A phenylalanine at the end of a helix sits at the heart of this site on small ribosomal subunit protein bS6c, where both chains of an antibody Fv meet it.

Target sequence: MSTTIKYEMMILLTEEFNDNELKTWAFNYAKALRKLNASEISVISRGKRDLSYEIANQKRGNFIQISFSSIPKYIENFSSSLKFDSNVLRFLVLNKTNNVKKF

Starting Fv: VH: QITLKESGPTLVKPTQTLTLTCTFSGFSLSTGVFNISWIRQPPGKALEWLALIKSTDTKFNNPSLKSRLTVTKDTSKNQVVLTMTNMDPVDTATYYCARVEYQGIFAYWGQGTLVTVSS VL: DIQMTQSPSSLSTSVGDRVTITCRASQGVGSALAWYQQKPGKAPKLLIYEADTLLSGVASRFSGSGSGTDFTFTISSLQPEDVATYFCQQHGSTSLTFGQGTKLEIK

Predicted starting complex, target first:
């Protein structure tokens, strides 16, 4: 019994990305999610912001929110891509649907 | 131009600890982001991923070798160091360091260094 | 660990021929599969990632396809400089694993 789960990821990227590099990064990962049969994919830039402490000698970072619906088995594949990406400083994954009412 | 170079002993006796150093040029560990991995290849056999370290000091080790591996960085020397304990003849291999781009792929490799483990 | 199995283990063919190498993963990796070329005494060279994306500067005769567990690498017209060992690598889990390789020769 597979249930589609809504995931929200907040991803902190290197301050070194310009707008074009950020768009390319976002496009590549949205494409990877589509190849994993994820649906309802949304990528929102939350802007470049100051960090409360330095991470990897970065004082600022680009915050990207990625939301999507997928079967849980694919989240590990996608998270591995983020873990191995040198441009990703931090990421957080939230499961938004574990107690969602089904209609 | 990004280059990586492995250095360390070429001959190690069983039970000894291997220490290998990867030295970088064309990018800086002190100011840039990075993800550096160690990979080995026994003669005539498949490549085996060993460990990695990110600029955030996040580390991952191959689970089958986890207790034997330590990866550290020295940003002032532009170096990443692999330490592997309790060497055995089956660990004879060419050891590579590689810079991971996005998604866990290895786009920049060092030339490799052959480490032979024998008495 | 996700085991990667390549077929064939070796292949001998002629210049101009089409070459096909397959890679099977023991568990689904989505499209997170890369192909490398390794010449004797040299480090591997990345050719393809995400199953079908050619790295910049890689010749167009190289291609990849597949998803899930079954992947294919193709050289559309073999050239003399393509003599090498080719192998796949999954990048869809927290423990990266490689295929055992396919040795390609020209007869």
């Amino acid at each position: 019994m597979s249930t589609t789960i809504k995931y929200e990821m907040m991803i902190l990227l290197t301050e070194e990305f310009n707008d074009n590099e950020l768009k390319t990064w976002a496009f590549n990962y949205a494409k990877a999610l589509r190849k994993l049969n994820a649906s309802e994919i949304s990528v929102i830039s939350r802007g470049k912001r100051d960090l409360s402490y330095e991470i990897a000698n970065q004082k600022r970072g680009n915050f990207i929110q990625i939301s999507f619906s997928s079967i849980p088995k694919y989240i590990e594949n996608f998270s591995s891509s983020l873990k191995f990406d040198s441009n990703v400083l931090r990421f957080l994954v939230l499961n938004k649907t574990n107690n969602v009412k089904k209609f | 131009q990004i280059t990586l170079k492995e250095s360390g002993p070429t001959l190690v006796k069983p039970t000894q600890t291997l220490t290998l150093t990867c030295t970088f040029s064309g990018f800086s560990l002190s100011t840039g982001v990075f993800n550096i991995s160690w990979i080995r290849q026994p003669p005539g056999k498949a490549l085996e991923w060993l460990a990695l370290i990110k600029s955030t000091d996040t580390k991952f080790n191959n689970p089958s070798l986890k207790s034997r591996l330590t990866v550290t960085k020295d940003t002032s020397k532009n170096q990443v160091v692999l330490t592997m304990t309790n060497m055995d003849p089956v660990d004879t291999a060419t050891y590579y360091c590689a810079r991971v781009e996005y998604q866990g792929i290895f786009a920049y490799w060092g030339q490799g260094t052959l480490v032979t483990v024998s008495s | 660990d996700i085991q990667m199995t390549q077929s064939p283990s070796s292949l001998s063919t002629s210049v101009g021929d089409r070459v096909t190498i397959t890679c099977r993963a023991s568990q689904g990796v989505g499209s997170a599969l890369a192909w490398y070329q390794q010449k004797p005494g040299k480090a591997p060279k990345l050719l393809i990632y995400e199953a079908d994306t050619l790295l910049s500067g890689v010749a167009s005769r190289f291609s990849g396809s597949g998803s899930g567990t079954d992947f294919t690498f193709t050289i559309s017209s073999l050239q003399p400089e393509d003599v090498a060992t080719y192998f796949c690598q999954q990048h869809g889990s927290t423990s990266l694993t490689f295929g055992q390789g396919t040795k390609l020769e020209i007869k």

That phenylalanine is F84. Binder residues carry the prefix HC or LC, for heavy or light chain, and unprefixed residues belong to the target. Numbering is sequential along each chain. Every structure and every effect on binding described here comes from computation, not experiment. Each variant is built from, and compared with, the best design so far, called the incumbent.

## Variant 1: LC G30->R

LC G30, in CDR-L1, grazes L36 and N77. With LC G30->R, the binder is predicted to hold the target less firmly, so the starting design stays. The arginine variant cannot be placed reliably. Perhaps the loop needs glycine's small size or backbone freedom.

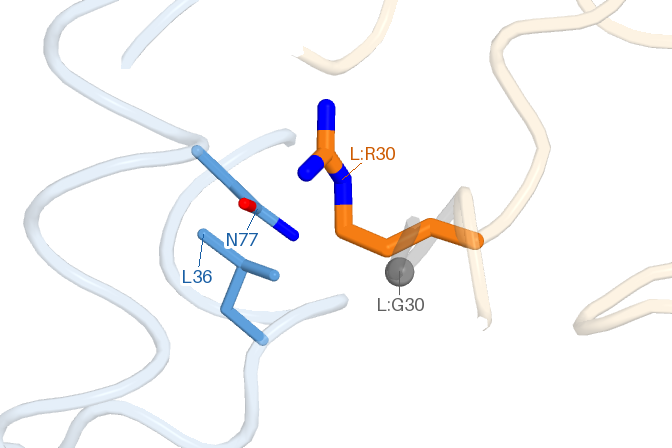
LC G30->R beside L36 and N77, with the old residue in gray, the new side chain in orange and target residues in blue. Dashes in these pictures mark polar contacts in a single prediction; only those that persist from model to model count as bonds in the text.

## Variant 2: LC H91->Y

LC H91, in CDR-L3, makes light contact with S81. Taken alone, the LC H91->Y variant may well bind more tightly, by prediction, and it becomes the incumbent.

The tyrosine only brushes S80 and S81. Elsewhere, backbone hydrogen bonds link HC T31 to Q58 and HC V100 to S86, and HC V33 settles against Q58, while HC Y102 eases off D85. The benefit may therefore come from a shift in how the Fv sits.

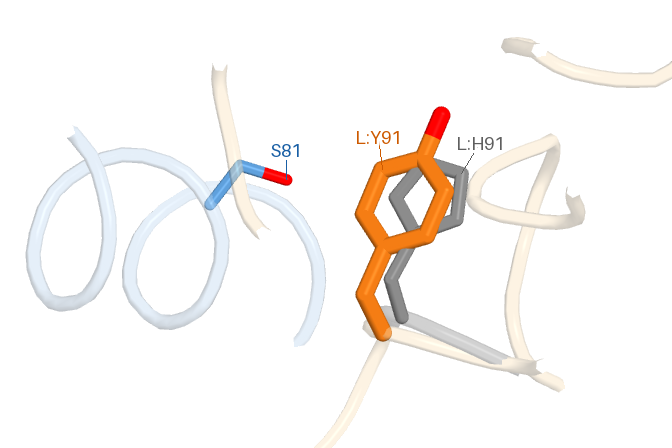
LC H91->Y beside S81.

## Variant 3: HC Y102->H

HC Y102, in CDR-H3, now skims N28 and D85. After HC Y102->H, the modelled binder holds on far more loosely than the incumbent does, and the mutation is dropped.

Histidine makes only faint contact along F84 to N87, and the HC T31 bond to Q58 disappears. Tyrosine's larger ring may fit better, but these contacts hardly explain so large a loss.

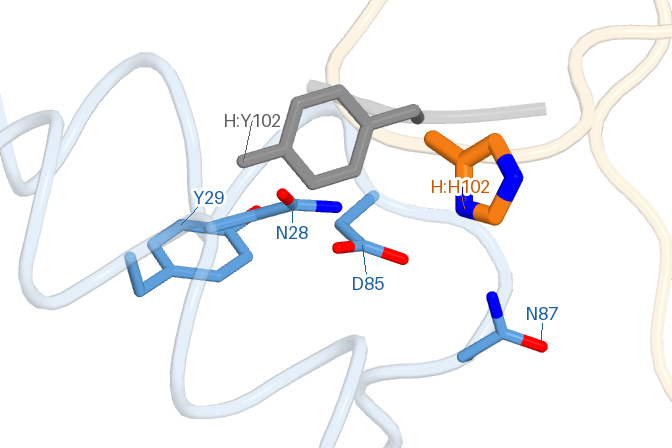
HC Y102->H with N28, Y29, D85 and N87.

## Variant 4: LC S31->I

LC S31, in CDR-L1, rests against K35. For LC S31->I, predicted affinity goes up, and the mutation is carried forward.

Isoleucine spreads across the target's A32, K35 and L36, whose methyl and methylene groups plausibly suit a branched hydrocarbon better than a hydroxyl. LC E50 gains a salt bridge to K35, and LC G30 a backbone hydrogen bond to N77. The HC contacts gained in variant 2 lapse.

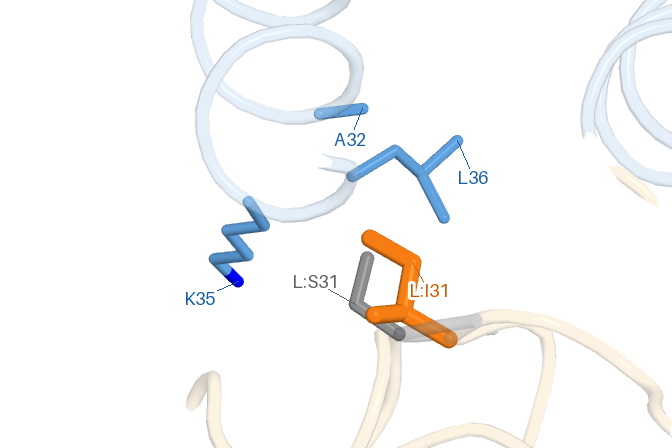
LC S31->I with the target's A32, K35 and L36.

## Variant 5: LC D52->S

LC D52, in CDR-L2, forms a salt bridge with K35. Per the model, LC D52->S probably lowers affinity sharply, so the aspartate stays.

Serine still hydrogen-bonds to K35 but offers no charge. The LC E50 salt bridge also goes, along with LC I31's packing against L36 and a backbone hydrogen bond between HC E101 and S86. The lysine seems to need acidic partners, which may also steady neighboring contacts.

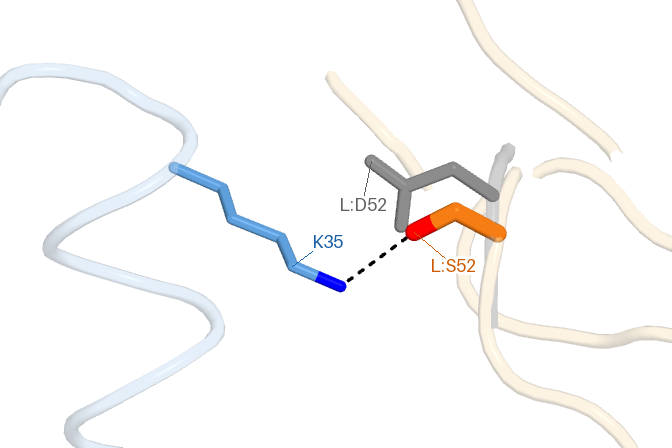
LC D52->S beside K35.

## Variant 6: HC F34->L and LC T53->Y

HC F34, in CDR-H1, just reaches S86, while LC T53, in CDR-L2, hydrogen-bonds to K35. When binding is computed for HC F34->L with LC T53->Y, the result is a large loss relative to the incumbent. Neither is kept.

No trustworthy structure emerges. Tyrosine might crowd K35, or leucine might support CDR-H1 poorly, but the effects cannot be separated.

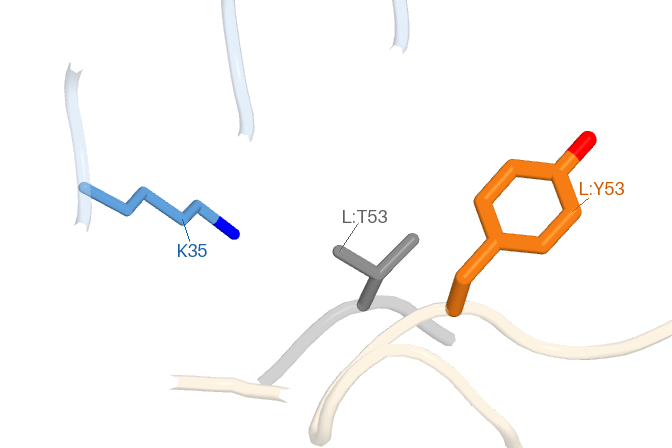
LC T53->Y beside K35.

## Variant 7: HC Y102->R and LC Y91->A

In the incumbent, HC Y102 lies against Y29, and LC Y91 brushes S80 and S81. With HC Y102->R and LC Y91->A, the binder is expected to hold the target less firmly, so both tyrosines remain.

Arginine packs against Y29 and D85, alanine grazes S80 and F84, and HC Q103 loses its packing with Y29. Earlier variants favored tyrosine over histidine at each position, so either missing ring could be responsible.

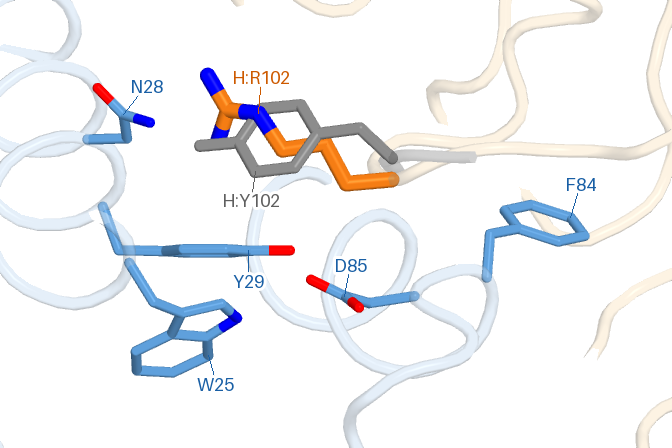
HC Y102->R with W25, N28, Y29, F84 and D85.

## Variant 8: HC N35->S and LC A32->N

HC N35, in CDR-H1, hydrogen-bonds to the F84 backbone and leans on S86. LC A32, in CDR-L1, scarcely reaches S81. Taken as a pair, HC N35->S and LC A32->N may well tighten binding, the model suggests, and this variant becomes the incumbent.

Serine keeps the old contacts with a shorter side chain, while the new asparagine hydrogen-bonds to S81 and the N77 backbone. Either better fit or added bonding could account for the gain.

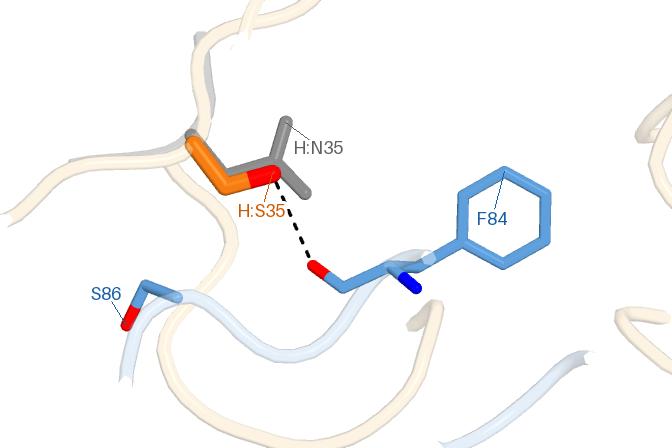
HC N35->S with F84 and S86.

## Variant 9: LC N32->A

This reversion removes the amide that bonds to N77 and S81, leaving HC S35 in place. After LC N32->A, the binder is predicted to hold on about as tightly as the incumbent, which keeps its place.

Alanine merely grazes S81, while HC Y102 gains a hydrogen bond to the N28 backbone and LC E50 packs against the target's A32. The previous gain thus probably owes more to HC N35->S, although that residue's contacts do not show why.

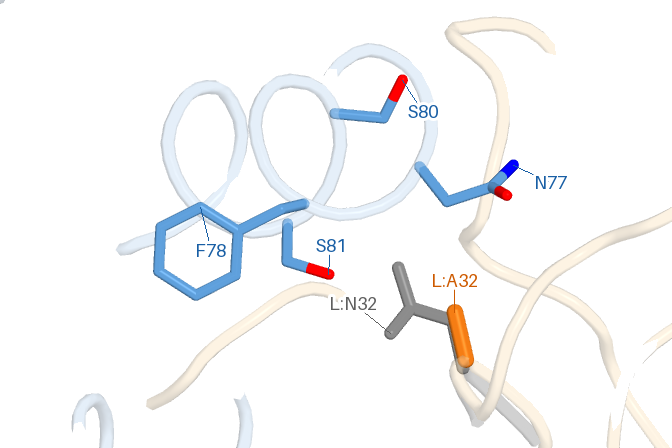
LC N32->A with N77, F78, S80 and S81.

## Variant 10: HC V100->L

HC V100, in CDR-H3, sits at the fringe of F84 and S86. For HC V100->L, predicted affinity is flat, and valine stays.

Leucine touches the same residues just as lightly, so its extra carbon probably buries little. New hydrogen bonds, between the HC E101 and S86 backbones and from HC Y102 to the N28 backbone, bring no evident advantage.

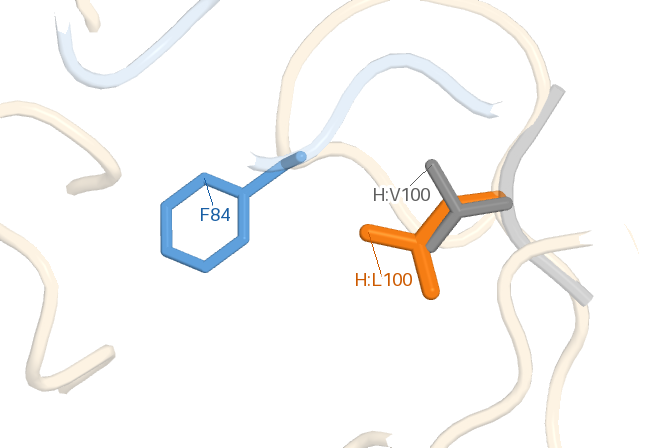
HC V100->L beside F84.

## Variant 11: HC S30->L

HC S30, in CDR-H1, makes a backbone hydrogen bond to N57. Per the model, HC S30->L probably leaves affinity unchanged, and the incumbent stands. Leucine preserves that bond, as one would expect of a main-chain interaction.

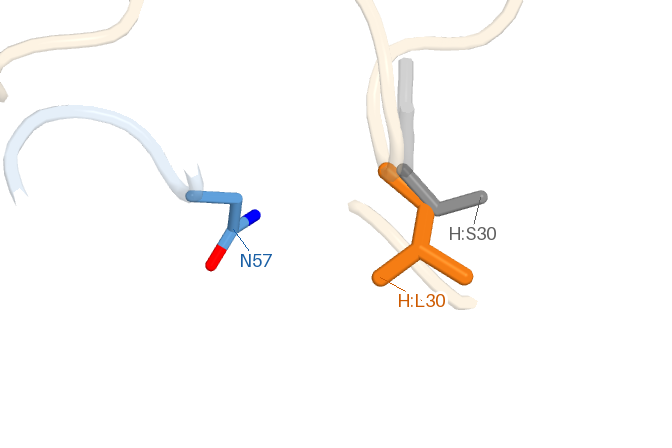
HC S30->L beside N57.

## Variant 12: HC E101->H

HC E101, in CDR-H3, has no persistent target contact in the incumbent. When binding is computed for HC E101->H, the result is parity, and the mutation is not kept.

Histidine hydrogen-bonds to S86 and makes backbone hydrogen bonds to S86 and N87. Such bonds may only repay the cost of displacing water.

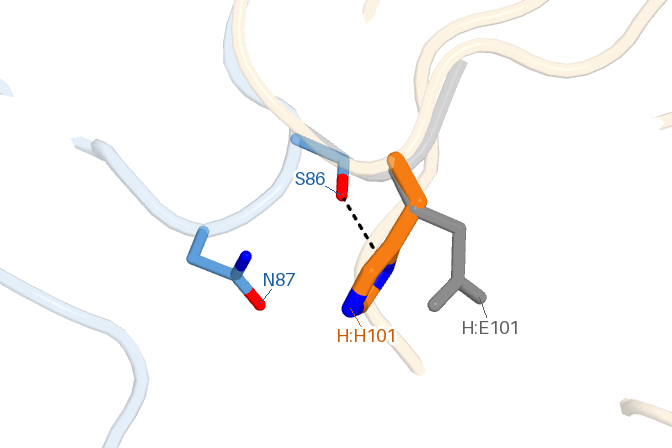
HC E101->H with S86 and N87.

## Variant 13: HC S55->I

HC S55, in CDR-H2, lightly touches A56. With HC S55->I, the modelled binder holds the target far less firmly, so serine remains.

Isoleucine does pack against A56, and LC T94 meets F84. However, HC S30 loses its bond to N57, and HC S35 loses its hold on the F84 backbone and S86. The added bulk may lever CDR-H1 away from the target.

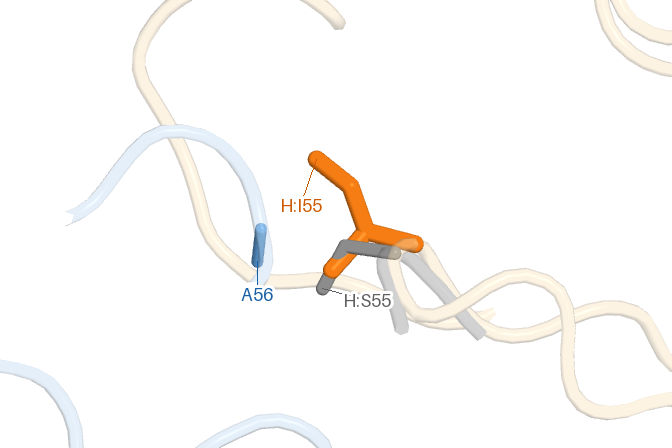
HC S55->I beside A56.

## Variant 14: HC S30->M

Methionine now replaces the serine whose backbone bonds to N57. Taken alone, HC S30->M is predicted to bind about as tightly as the incumbent, which is retained. The bond survives, as it does with leucine, suggesting that the side chain matters little here.

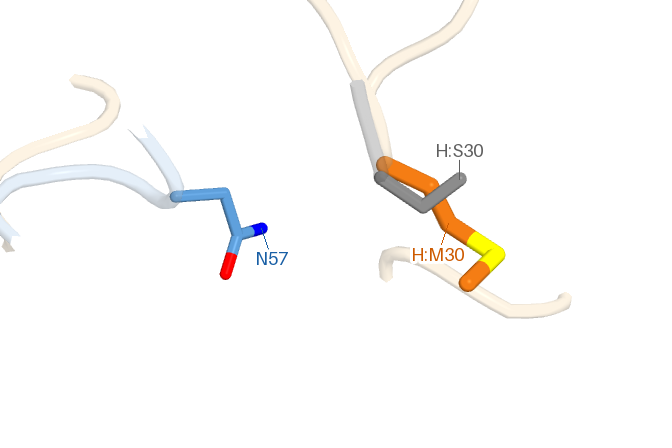
HC S30->M beside N57.

## Variant 15: HC K54->L and LC T53->E

HC K54, in CDR-H2, lies along K83 and hydrogen-bonds to the backbones of K83, D85 and V88. LC T53 bonds to K35. After HC K54->L and LC T53->E, the binder is expected to hold on far more loosely than the incumbent, and both are discarded.

The complex is too uncertain for its contacts to be read. Leucine cannot donate to backbone carbonyls as lysine does, which is a plausible cause. Yet both variants that replace LC T53 fare badly, and neither isolates it.

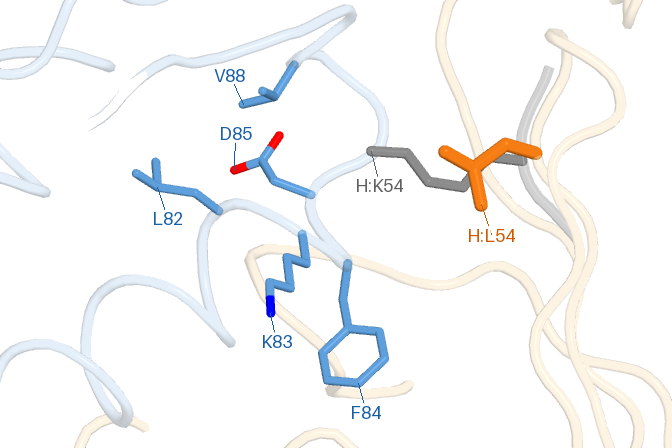
HC K54->L, laid onto the incumbent's pose, with L82, K83, F84, D85 and V88.

## The resulting design

The best design overall is variant 8, which carries HC N35->S, LC S31->I, LC A32->N and LC H91->Y. Its interface is confidently modelled, and its predicted binding is far better than that of the start.

Final Fv: VH: QITLKESGPTLVKPTQTLTLTCTFSGFSLSTGVFSISWIRQPPGKALEWLALIKSTDTKFNNPSLKSRLTVTKDTSKNQVVLTMTNMDPVDTATYYCARVEYQGIFAYWGQGTLVTVSS VL: DIQMTQSPSSLSTSVGDRVTITCRASQGVGINLAWYQQKPGKAPKLLIYEADTLLSGVASRFSGSGSGTDFTFTISSLQPEDVATYFCQQYGSTSLTFGQGTKLEIK

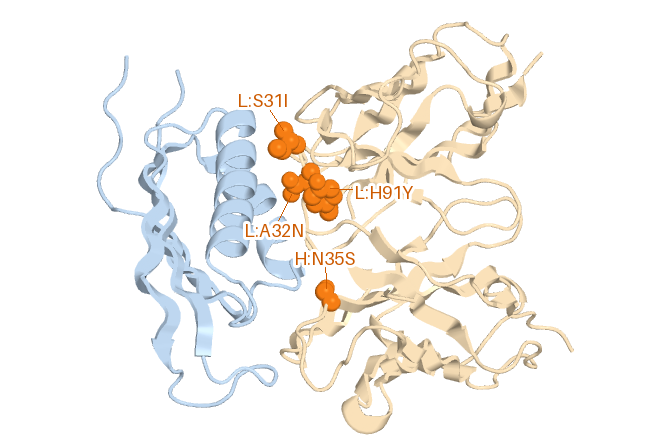
The whole final complex, with the target in pale blue, the binder in pale orange and side chains that differ from the start as orange spheres.

## What this target wants

Around F84, the predictions favor a hydrophobic cradle of HC L52, HC F60 and LC L96, though none of these is varied. Beside it, they favor donors to the target's backbone: a small serine at HC 35 and, judging by its contacts, lysine at HC 54.

Around K35, they favor a branched hydrophobe at LC 31 and negative charge at LC 52, supported by LC E50 and LC T53. Tyrosine is the preferred residue among those tried at HC 102 and LC 91. HC 30, HC 100, HC 101 and LC 32 tolerate the substitutions tested, and extra hydrogen bonds there bring no clear predicted gain.

The predictions argue against bulk at LC 30 or HC 55, histidine at HC 102 and loss of the charge at LC 52. Replacing HC F34, HC K54 or LC T53 also looks risky, although that evidence comes only from paired mutations.